Q: What is the starting design, and how does it sit on its target?

A: The target is the polymerase beta nucleotidyltransferase domain-containing protein from an unclassified Spirochaetota bacterium, possibly one domain of it. The binder is a nanobody. Residues are numbered straight along each chain shown.

Target sequence: MRNKQFIKDIKHELEEEFGDLIYRVTLFGSRVARSAHNDSDYDVLIVLRKIIGWRAKDKIFDAIALLNIKYDCIIDAHIVAEPELLMLKGKQPYIQAALKTGVTA

Starting design: QVQLQESGGGLVQPGGSLRLSCAASGSISSLDAMGWYRQPPGKQREWVATISGSGRTLYADSVKGRFAISRDNAKNTVYLQMNDLKPEDTAVYYCNANARRQVSWGQGTQVTVSS

Predicted structure:
Amino acid sequence: MRNKQFIKDIKHELEEEFGDLIYRVTLFGSRVARSAHNDSDYDVLIVLRKIIGWRAKDKIFDAIALLNIKYDCIIDAHIVAEPELLMLKGKQPYIQAALKTGVTA
Amino acid sequence: QVQLQESGGGLVQPGGSLRLSCAASGSISSLDAMGWYRQPPGKQREWVATISGSGRTLYADSVKGRFAISRDNAKNTVYLQMNDLKPEDTAVYYCNANARRQVSWGQGTQVTVSS
Repeated sequence: MRNKQFIKDIKHELEEEFGDLIYRVTLFGSRVARSAHNDSDYDVLIVLRKIIGWRAKDKIFDAIALLNIKYDCIIDAHIVAEPELLMLKGKQPYIQAALKTGVTA
Repeated sequence: QVQLQESGGGLVQPGGSLRLSCAASGSISSLDAMGWYRQPPGKQREWVATISGSGRTLYADSVKGRFAISRDNAKNTVYLQMNDLKPEDTAVYYCNANARRQVSWGQGTQVTVSS
């Protein structure tokens, strides 16, 4: 599966359940880099339009677990809200690198 | 490590029903999701249905409305109720399970839908 189509499909699946909460879904890490293997995890950054509580985050991780089976893959999901991108959490190097060089849908 | 064992396959006429079972054992302390795939004769294996630990379900378009996935947490068993079966549902059905970073597969059970 091509990276752009894969990440578009993942975003669509998340939007079906969570609607407008899902702002961006970005594939990063080894799957975007030159070193990808068939058994590598999919590092995925999920950017939400607003900050949510832990119960809402658990629902997103539950949806990721379903997608791991559907796509026969391992998605390593990372969640950040758009307001958090200007805060310490969003300034972590891996989030900034993902937003700059990742494959976004 | 998770071991999976399917059962319930068989021969059924078009329009009939079967219920598949998949029992999980071994290192099952927190299975995240379980699901069903199938491999029709001469074709690649395809996804059928998934159920999460919380009970949320997804289905392939080809089986929506006819198949129902469910689970019994006390028995660590997942079921696939297959109704209104069609010849194109003929396949080996495989159970699989995801424990976050590891996917396990069963050995498969044959379902044949034929007159």

All structures and outcomes here are computed, not measured in a laboratory. In the starting model, the nanobody covers a greasy patch on the target, centered on Leu66 and Ile69 and ringed by acidic residues. Its CDR2 does much of the work: Thr50, Ser52 and Leu58 touch the target's Leu66, Ser52 and Ser54 hydrogen-bond to Asp62, and Arg56 forms a salt bridge with Glu17. From CDR3, Asn96 and Asn98 rest against the target's Ile69, while Arg101 pairs with Asp41 and Asp76. The framework residue Tyr37 hydrogen-bonds to the target's backbone at Ile69, Lys70 and Asp72. This is the first template, and each design below is compared with the template of its moment.

Q: The first substitution is Ser52 to Thr, in CDR2. Ser52 hydrogen-bonds to the target's Asp62 and lies against its Leu66. What does one extra methyl group do?

A: The design comes out far behind in the prediction, and the template stays. The model gives no dependable placement for Thr52, so its contacts can't be read. Thr keeps the hydroxyl, so the added bulk may be the problem.

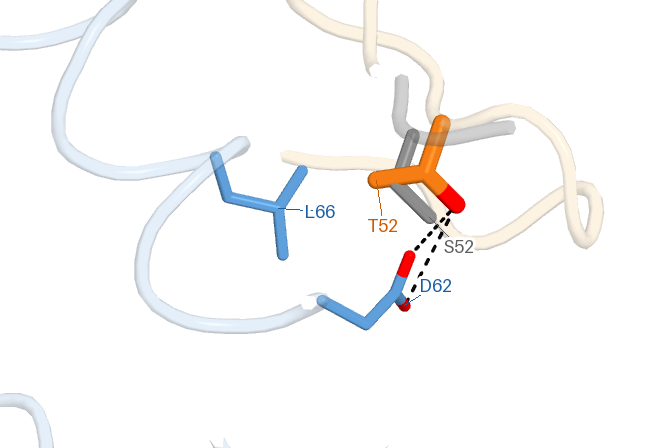
Ser52 to Thr, with the old side chain gray, the new one orange and the target's Asp62 and Leu66 blue. Throughout, dashed lines are the polar contacts of just the one model drawn; some don't hold up in repeat predictions, and the text doesn't count them.

Q: Next comes Ser54 to Gly, also in CDR2. Ser54 hydrogen-bonds to the target's Asp62. Does the side chain matter?

A: Predicted affinity is about level, and the template is kept. Gly54 still reaches the target's Asp62, now through its own backbone, while Tyr37 loses its hydrogen bond to the backbone of Asp72. The surviving link to Asp62 may be why little changes.

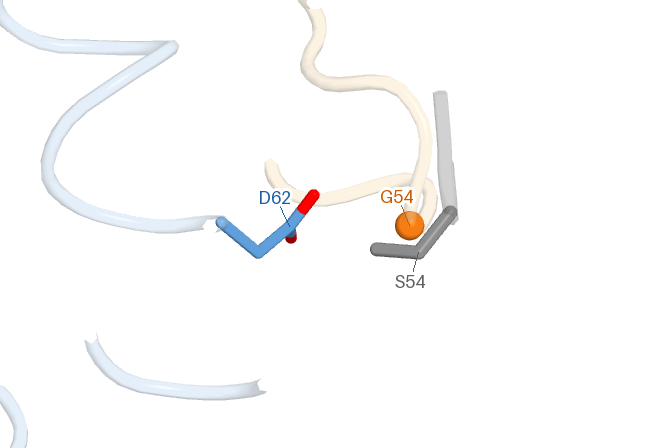
Ser54 to Gly, shown beside the target's Asp62.

Q: This design carries Ile51 to Asn, in CDR2. Ile51 only grazes the target's Leu66. Can a polar side chain stand in?

A: It is a far poorer predicted binder, so the substitution is dropped. Asn51 has no reliable modelled position. So light a contact explains little by itself, though a polar group may suit these greasy surroundings badly.

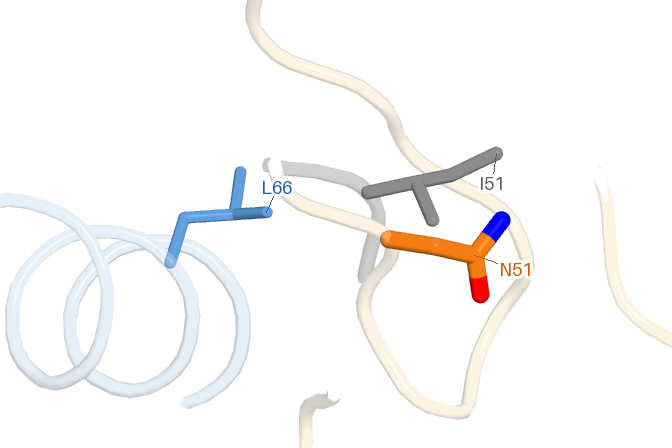
Ile51 to Asn, shown beside the target's Leu66.

Q: The substitution here is Leu58 to Tyr, near the end of CDR2. Leu58 lies against the target's Leu66. How does a large aromatic ring do?

A: Predicted affinity is far lower, and Leu58 remains in the template. The model can't place Tyr58 with confidence. One possible reading is that the ring is too bulky for this spot.

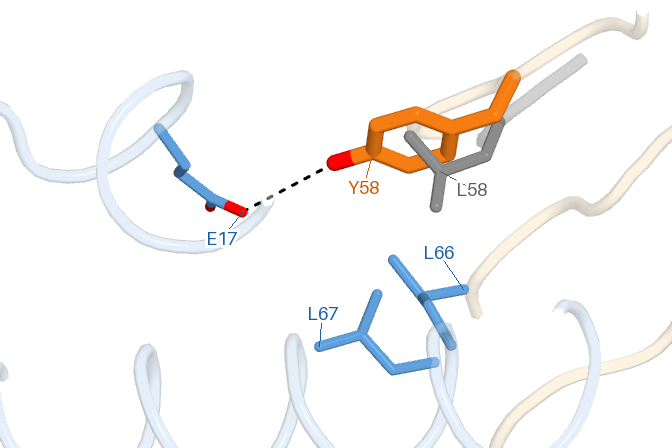
Leu58 to Tyr, shown with the target's Glu17, Leu66 and Leu67.

Q: Thr50 to Val is a CDR2 substitution that swaps a hydroxyl for a methyl at nearly the same size. Thr50 touches the target's Leu66 and Ile69. What follows?

A: The design comes out ahead in the prediction and becomes the new template, carrying Val50. Val50 meets the same two target residues, though Asn98 no longer rests firmly on Ile69. A greasier side chain probably suits these greasy neighbors better.

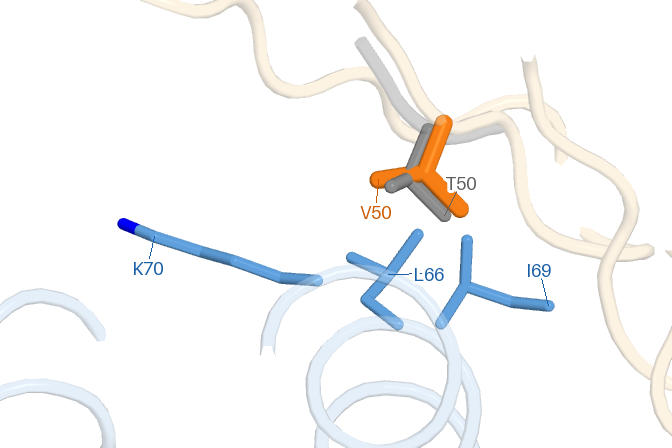
Thr50 to Val, shown with the target's Leu66, Ile69 and Lys70.

Q: Val50 to Leu keeps the position greasy but makes it larger. Val50 touches the target's Leu66 and Ile69. Is there space?

A: Apparently not: this is a far poorer predicted binder, and the template keeps Val50. Leu50 gets no trustworthy placement. Since polarity hardly changes, size is the likelier cause.

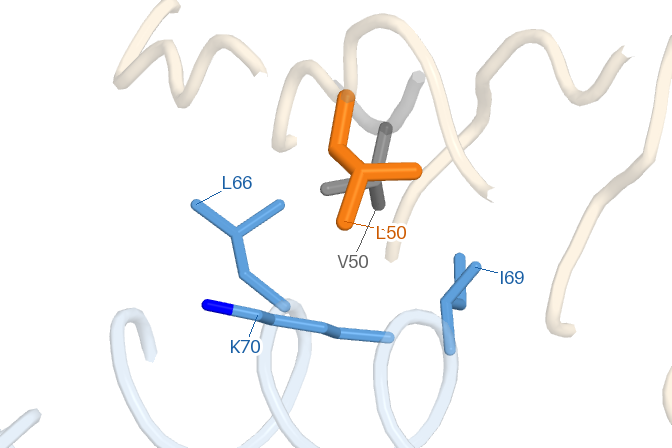
Val50 to Leu, shown with the target's Leu66, Ile69 and Lys70.

Q: Two substitutions arrive together: Arg56 to Thr in CDR2 and Asn96 to Gly in CDR3. Arg56 lies along the target's Glu17 and Leu66 and forms a salt bridge with Glu17; Asn96 rests on Ile69. What do they do as a pair?

A: The pair comes out behind in the prediction, and neither is carried forward. Thr56 still touches the target's Leu66 but not Glu17, and Gly96 only brushes Ile69. Asn98 gains a hydrogen bond to the target's Asn68, while Tyr37 and Trp47 lose contact with Ile69. Losing the charge pair may hurt, but the two substitutions can't be separated.

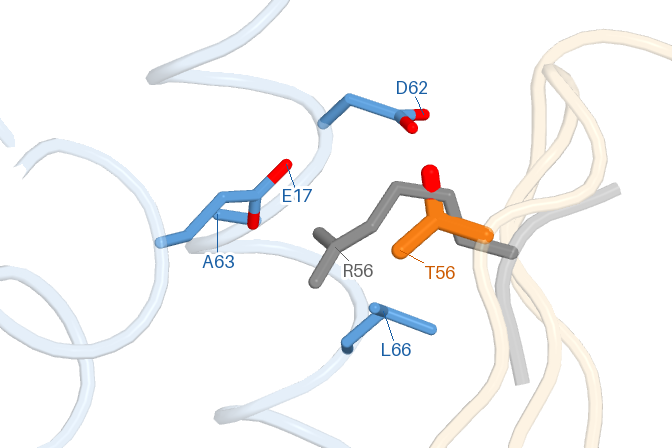
Arg56 to Thr, shown with the target's Glu17, Asp62, Ala63 and Leu66.

Q: Ile51 to Val trims a greasy CDR2 side chain slightly. Ile51 grazes the target's Leu66. Is the trim noticed?

A: Predicted affinity barely moves, and the template keeps Ile51. Val51 grazes Leu66 just as lightly. Both side chains are greasy and similar in shape, which fits the level result.

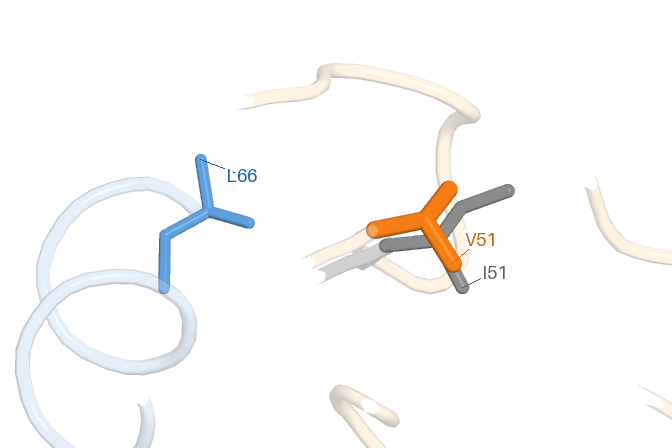
Ile51 to Val, shown beside the target's Leu66.

Q: In this design Leu58 becomes Phe, an aromatic ring without a hydroxyl. Leu58 lies against the target's Leu66. Does the ring settle there?

A: It comes out far behind in the prediction, and the template is unchanged. Phe58 has no confident modelled position. As Tyr also fails here without a readable pose, the ring itself looks like the likelier difficulty than the hydroxyl.

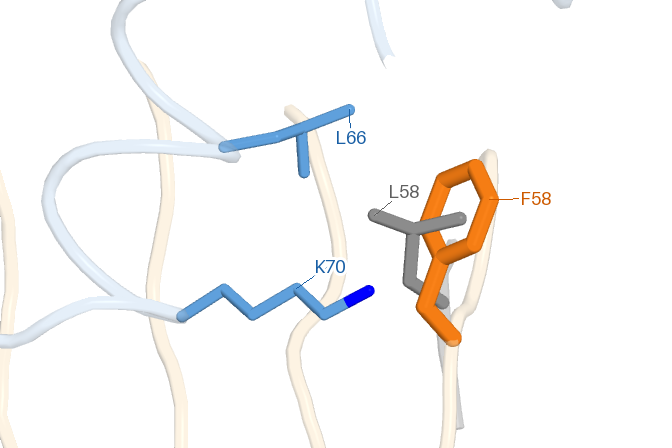
Leu58 to Phe, shown with the target's Leu66 and Lys70.

Q: Arg56 to Tyr replaces a charged CDR2 side chain with an aromatic one. Arg56 touches the target's Glu17 and Leu66 and forms a salt bridge with Glu17. Can Tyr take over?

A: This is a far poorer predicted binder, so Arg56 stays. The model doesn't settle on a position for Tyr56. Tyr carries no positive charge to answer Glu17, which probably counts against it.

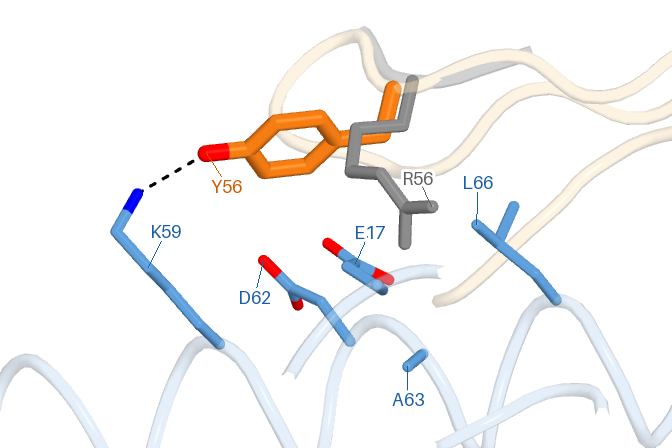
Arg56 to Tyr, shown with the target's Glu17, Lys59, Asp62, Ala63 and Leu66.

Q: Leu58 to Tyr returns, now alongside Val50 and paired with Ala97 to Ser in CDR3. Leu58 lies against the target's Leu66, and Ala97 just brushes Ile69. Does the new setting help?

A: Predicted affinity is far lower, and both substitutions are set aside. Neither new residue has a dependable pose. Tyr58 also does badly alone in the starting design, so it is a plausible culprit, but the share due to Ser97 is unknown.

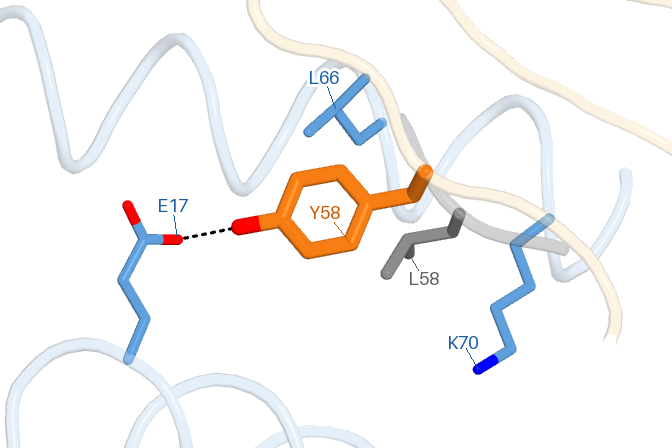
Leu58 to Tyr, shown with the target's Glu17, Leu66 and Lys70.

Q: Ser52 to Gln offers a longer polar side chain in CDR2. Ser52 hydrogen-bonds to the target's Asp62 and touches Leu66. Does extra reach pay?

A: The design falls far behind in the prediction, and the template keeps Ser52. Gln52 hydrogen-bonds to the backbone of the target's Asp62 and touches both Asp62 and Leu66, but Ser54 loses its hydrogen bond to Asp62. These contacts don't account for so large a drop; the greater size may be part of it.

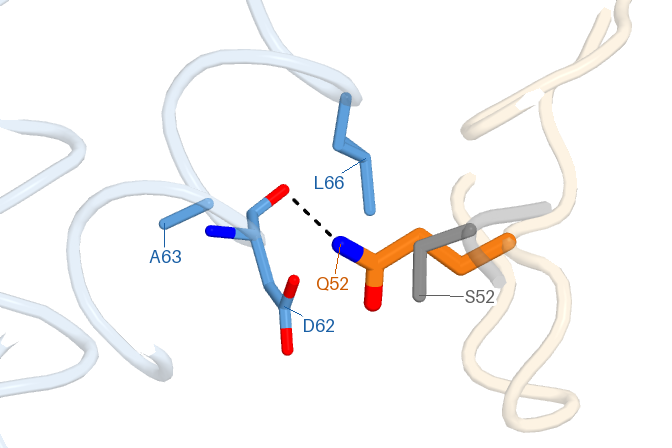
Ser52 to Gln, shown with the target's Asp62, Ala63 and Leu66.

Q: Asp32 to Glu lengthens an acidic side chain in CDR1. Asp32 rests on the target's Ala65. What does the extra length change?

A: Predicted affinity is about the same, and Asp32 stays in the template. Glu32 only skims Ala65, while Arg56 gains a salt bridge with the target's Asp62 and a hydrogen bond to the backbone of Lys59. The charge is unchanged, and gains elsewhere may offset the weaker contact.

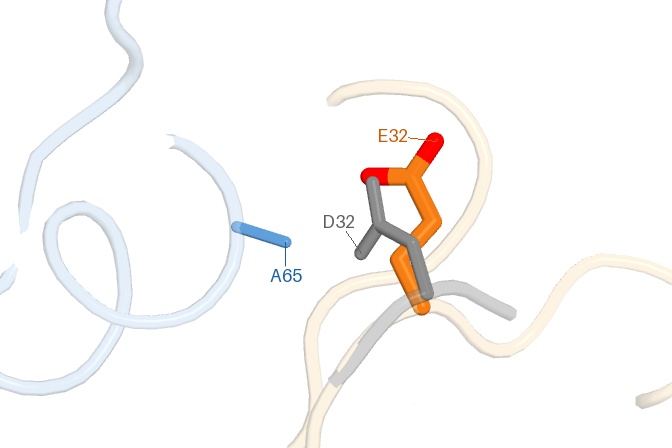
Asp32 to Glu, shown beside the target's Ala65.

Q: Asn98 to Leu puts a greasy side chain in CDR3. In the template, Asn98 only skims the target's Asn68, Ile69 and Ile74. What happens at this edge?

A: It is a better predicted binder, and Leu98 joins Val50 in the new template. Leu98 lies firmly against the target's Ala65, Asn68 and Ile69. Arg56 also gains a salt bridge with Asp62, while Asp32 lets go of Ala65. Greasy contact with Ala65 and Ile69 is a likely source of the gain.

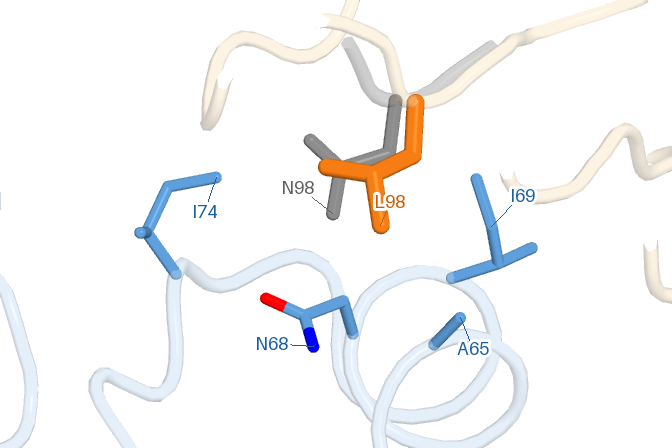
Asn98 to Leu, shown with the target's Ala65, Asn68, Ile69 and Ile74.

Q: Two CDR2 substitutions come together: Ser54 to Gly and Leu58 to Lys. Ser54 hydrogen-bonds to the target's Asp62, and Leu58 lies against Leu66. What does the pair do?

A: The pair comes out ahead in the prediction, and both enter the template. Lys58 forms salt bridges with the target's Glu13 and Glu16 while still touching Leu66. Gly54, and now Gly53 too, hydrogen-bonds to Asp62 through its backbone. Ser54 to Gly alone is about level in the starting design, so the new charge pairs probably matter more, though Lys58 is never tested by itself.

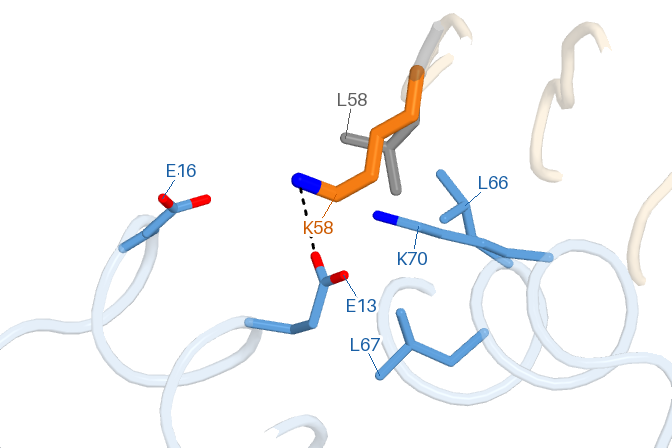
Leu58 to Lys, shown with the target's Glu13, Glu16, Leu66, Leu67 and Lys70.

Q: Arg101 to Met removes a positive charge from CDR3. Arg101 forms salt bridges with the target's Asp41 and Asp76 and touches Asp76. How much rests on them?

A: Little, by this prediction: the result is about level, and Arg101 stays. Met101 touches the target's Ile74 and Asp76. Greasy contact with Ile74 may make up for the lost charge pairs.

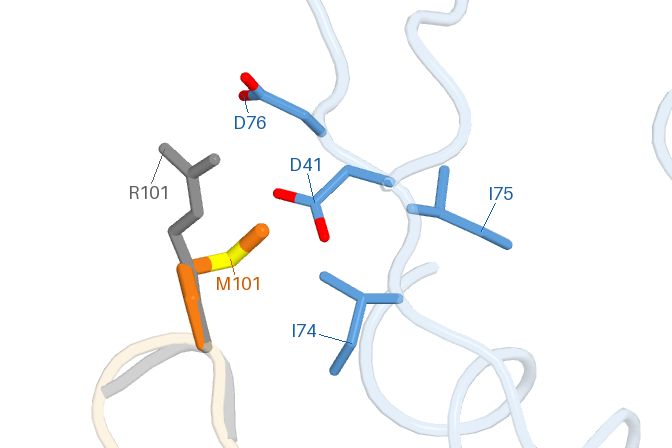
Arg101 to Met, shown with the target's Asp41, Ile74, Ile75 and Asp76.

Q: Gly55 to Glu adds a negative charge in CDR2. Gly55 just brushes the target's Asp62. Does the charge matter?

A: Predicted affinity is essentially unchanged, and the template keeps Gly55. Glu55 also just brushes Asp62, and Arg101 loses its salt bridge with Asp41. Like charges would be expected to repel, but so slight a contact may leave little to feel.

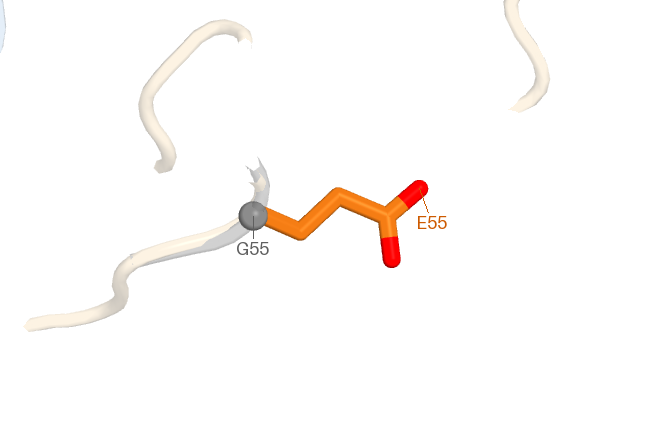
Gly55 to Glu, with no target residue close enough to be drawn.

Q: Gly53 to Tyr places a large side chain in CDR2. Gly53 hydrogen-bonds to the target's Asp62 through its backbone. Does the ring find a use?

A: The design matches the template in the prediction, so Gly53 is retained. Tyr53 only skims Asp62, without the hydrogen bond, and Arg101 loses its salt bridge with Asp41. The contacts show losses and no clear gain, so they don't explain the level result.

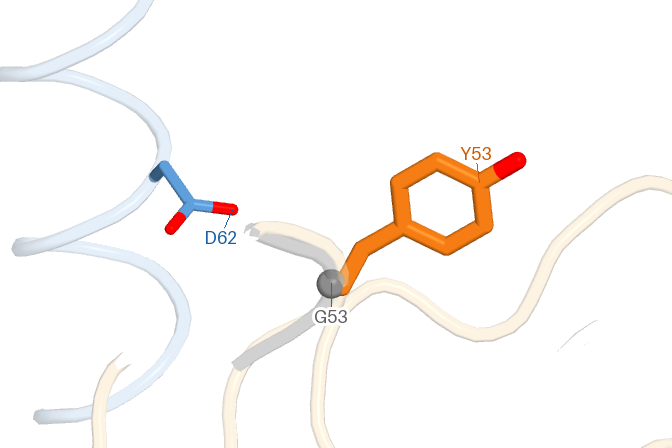
Gly53 to Tyr, shown beside the target's Asp62.

Q: Arg56 to Phe trades charge for a greasy ring in CDR2. In the template, Arg56 forms salt bridges with the target's Glu17 and Asp62, hydrogen-bonds to the backbone of Lys59, and touches Glu17, Lys59 and Ala63. Can Phe compensate?

A: It is a poorer predicted binder, and Arg56 stays. Phe56 touches only the target's Asp62 and Ala63. An uncharged ring can't replace the salt bridges, which is the likely reason.

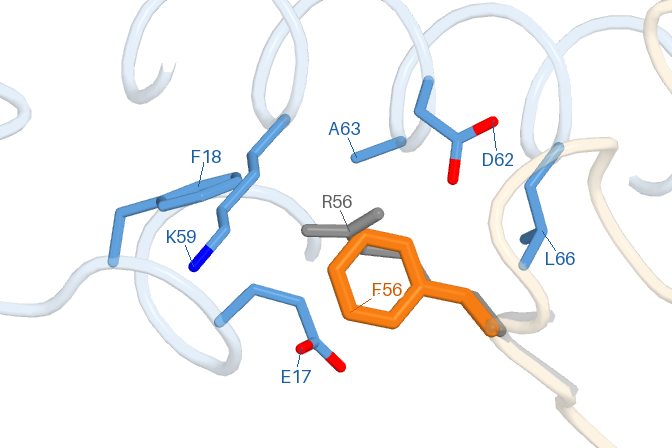
Arg56 to Phe, shown with the target's Glu17, Phe18, Lys59, Asp62, Ala63 and Leu66.

Q: Which design is the overall best?

A: It is the template carrying Val50, Gly54, Lys58 and Leu98, and its predicted affinity is far higher than that of the starting design. Whether it binds in reality is unknown.

Final design: QVQLQESGGGLVQPGGSLRLSCAASGSISSLDAMGWYRQPPGKQREWVAVISGGGRTKYADSVKGRFAISRDNAKNTVYLQMNDLKPEDTAVYYCNALARRQVSWGQGTQVTVSS

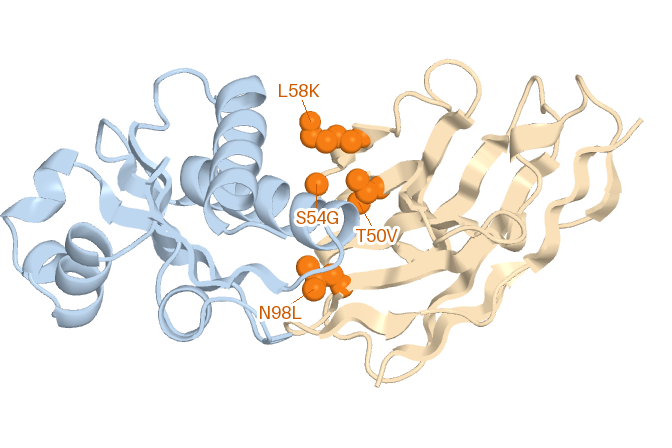
The whole final complex, with the target pale blue, the binder pale orange and the side chains that differ from the start as orange spheres.

Q: What does this target want from a binder?

A: The predictions favor a compact, greasy center with positive charge around it. At position 50, facing the target's Leu66 and Ile69, Val does better than Thr, and Leu appears too large. Position 51 accepts Ile or Val but not Asn. Position 52 favors small Ser, near Asp62 and Leu66; Thr and Gln both do far worse.

Positive charge suits the acidic rim. Arg56 meets Glu17 and Asp62, and every replacement tried there does worse, although Thr was tested only alongside a second substitution. At position 58, Lys can reach Glu13 and Glu16 while touching Leu66, but its benefit is seen only together with Gly54. Tyr and Phe are best avoided there.

In CDR3, greasy Leu98 is favored over Asn against Ala65 and Ile69. Asn96 also touches Ile69, but its own importance isn't isolated. Tyr37 holds the target's backbone in the final model and is never varied, so its worth is untested.

Other positions look more forgiving. Single changes at 32, 53, 55 and 101 leave the prediction about level, as does Gly54 in the starting design. Even the salt bridges of Arg101 seem replaceable by Met, so a visible contact isn't always one that the prediction depends on.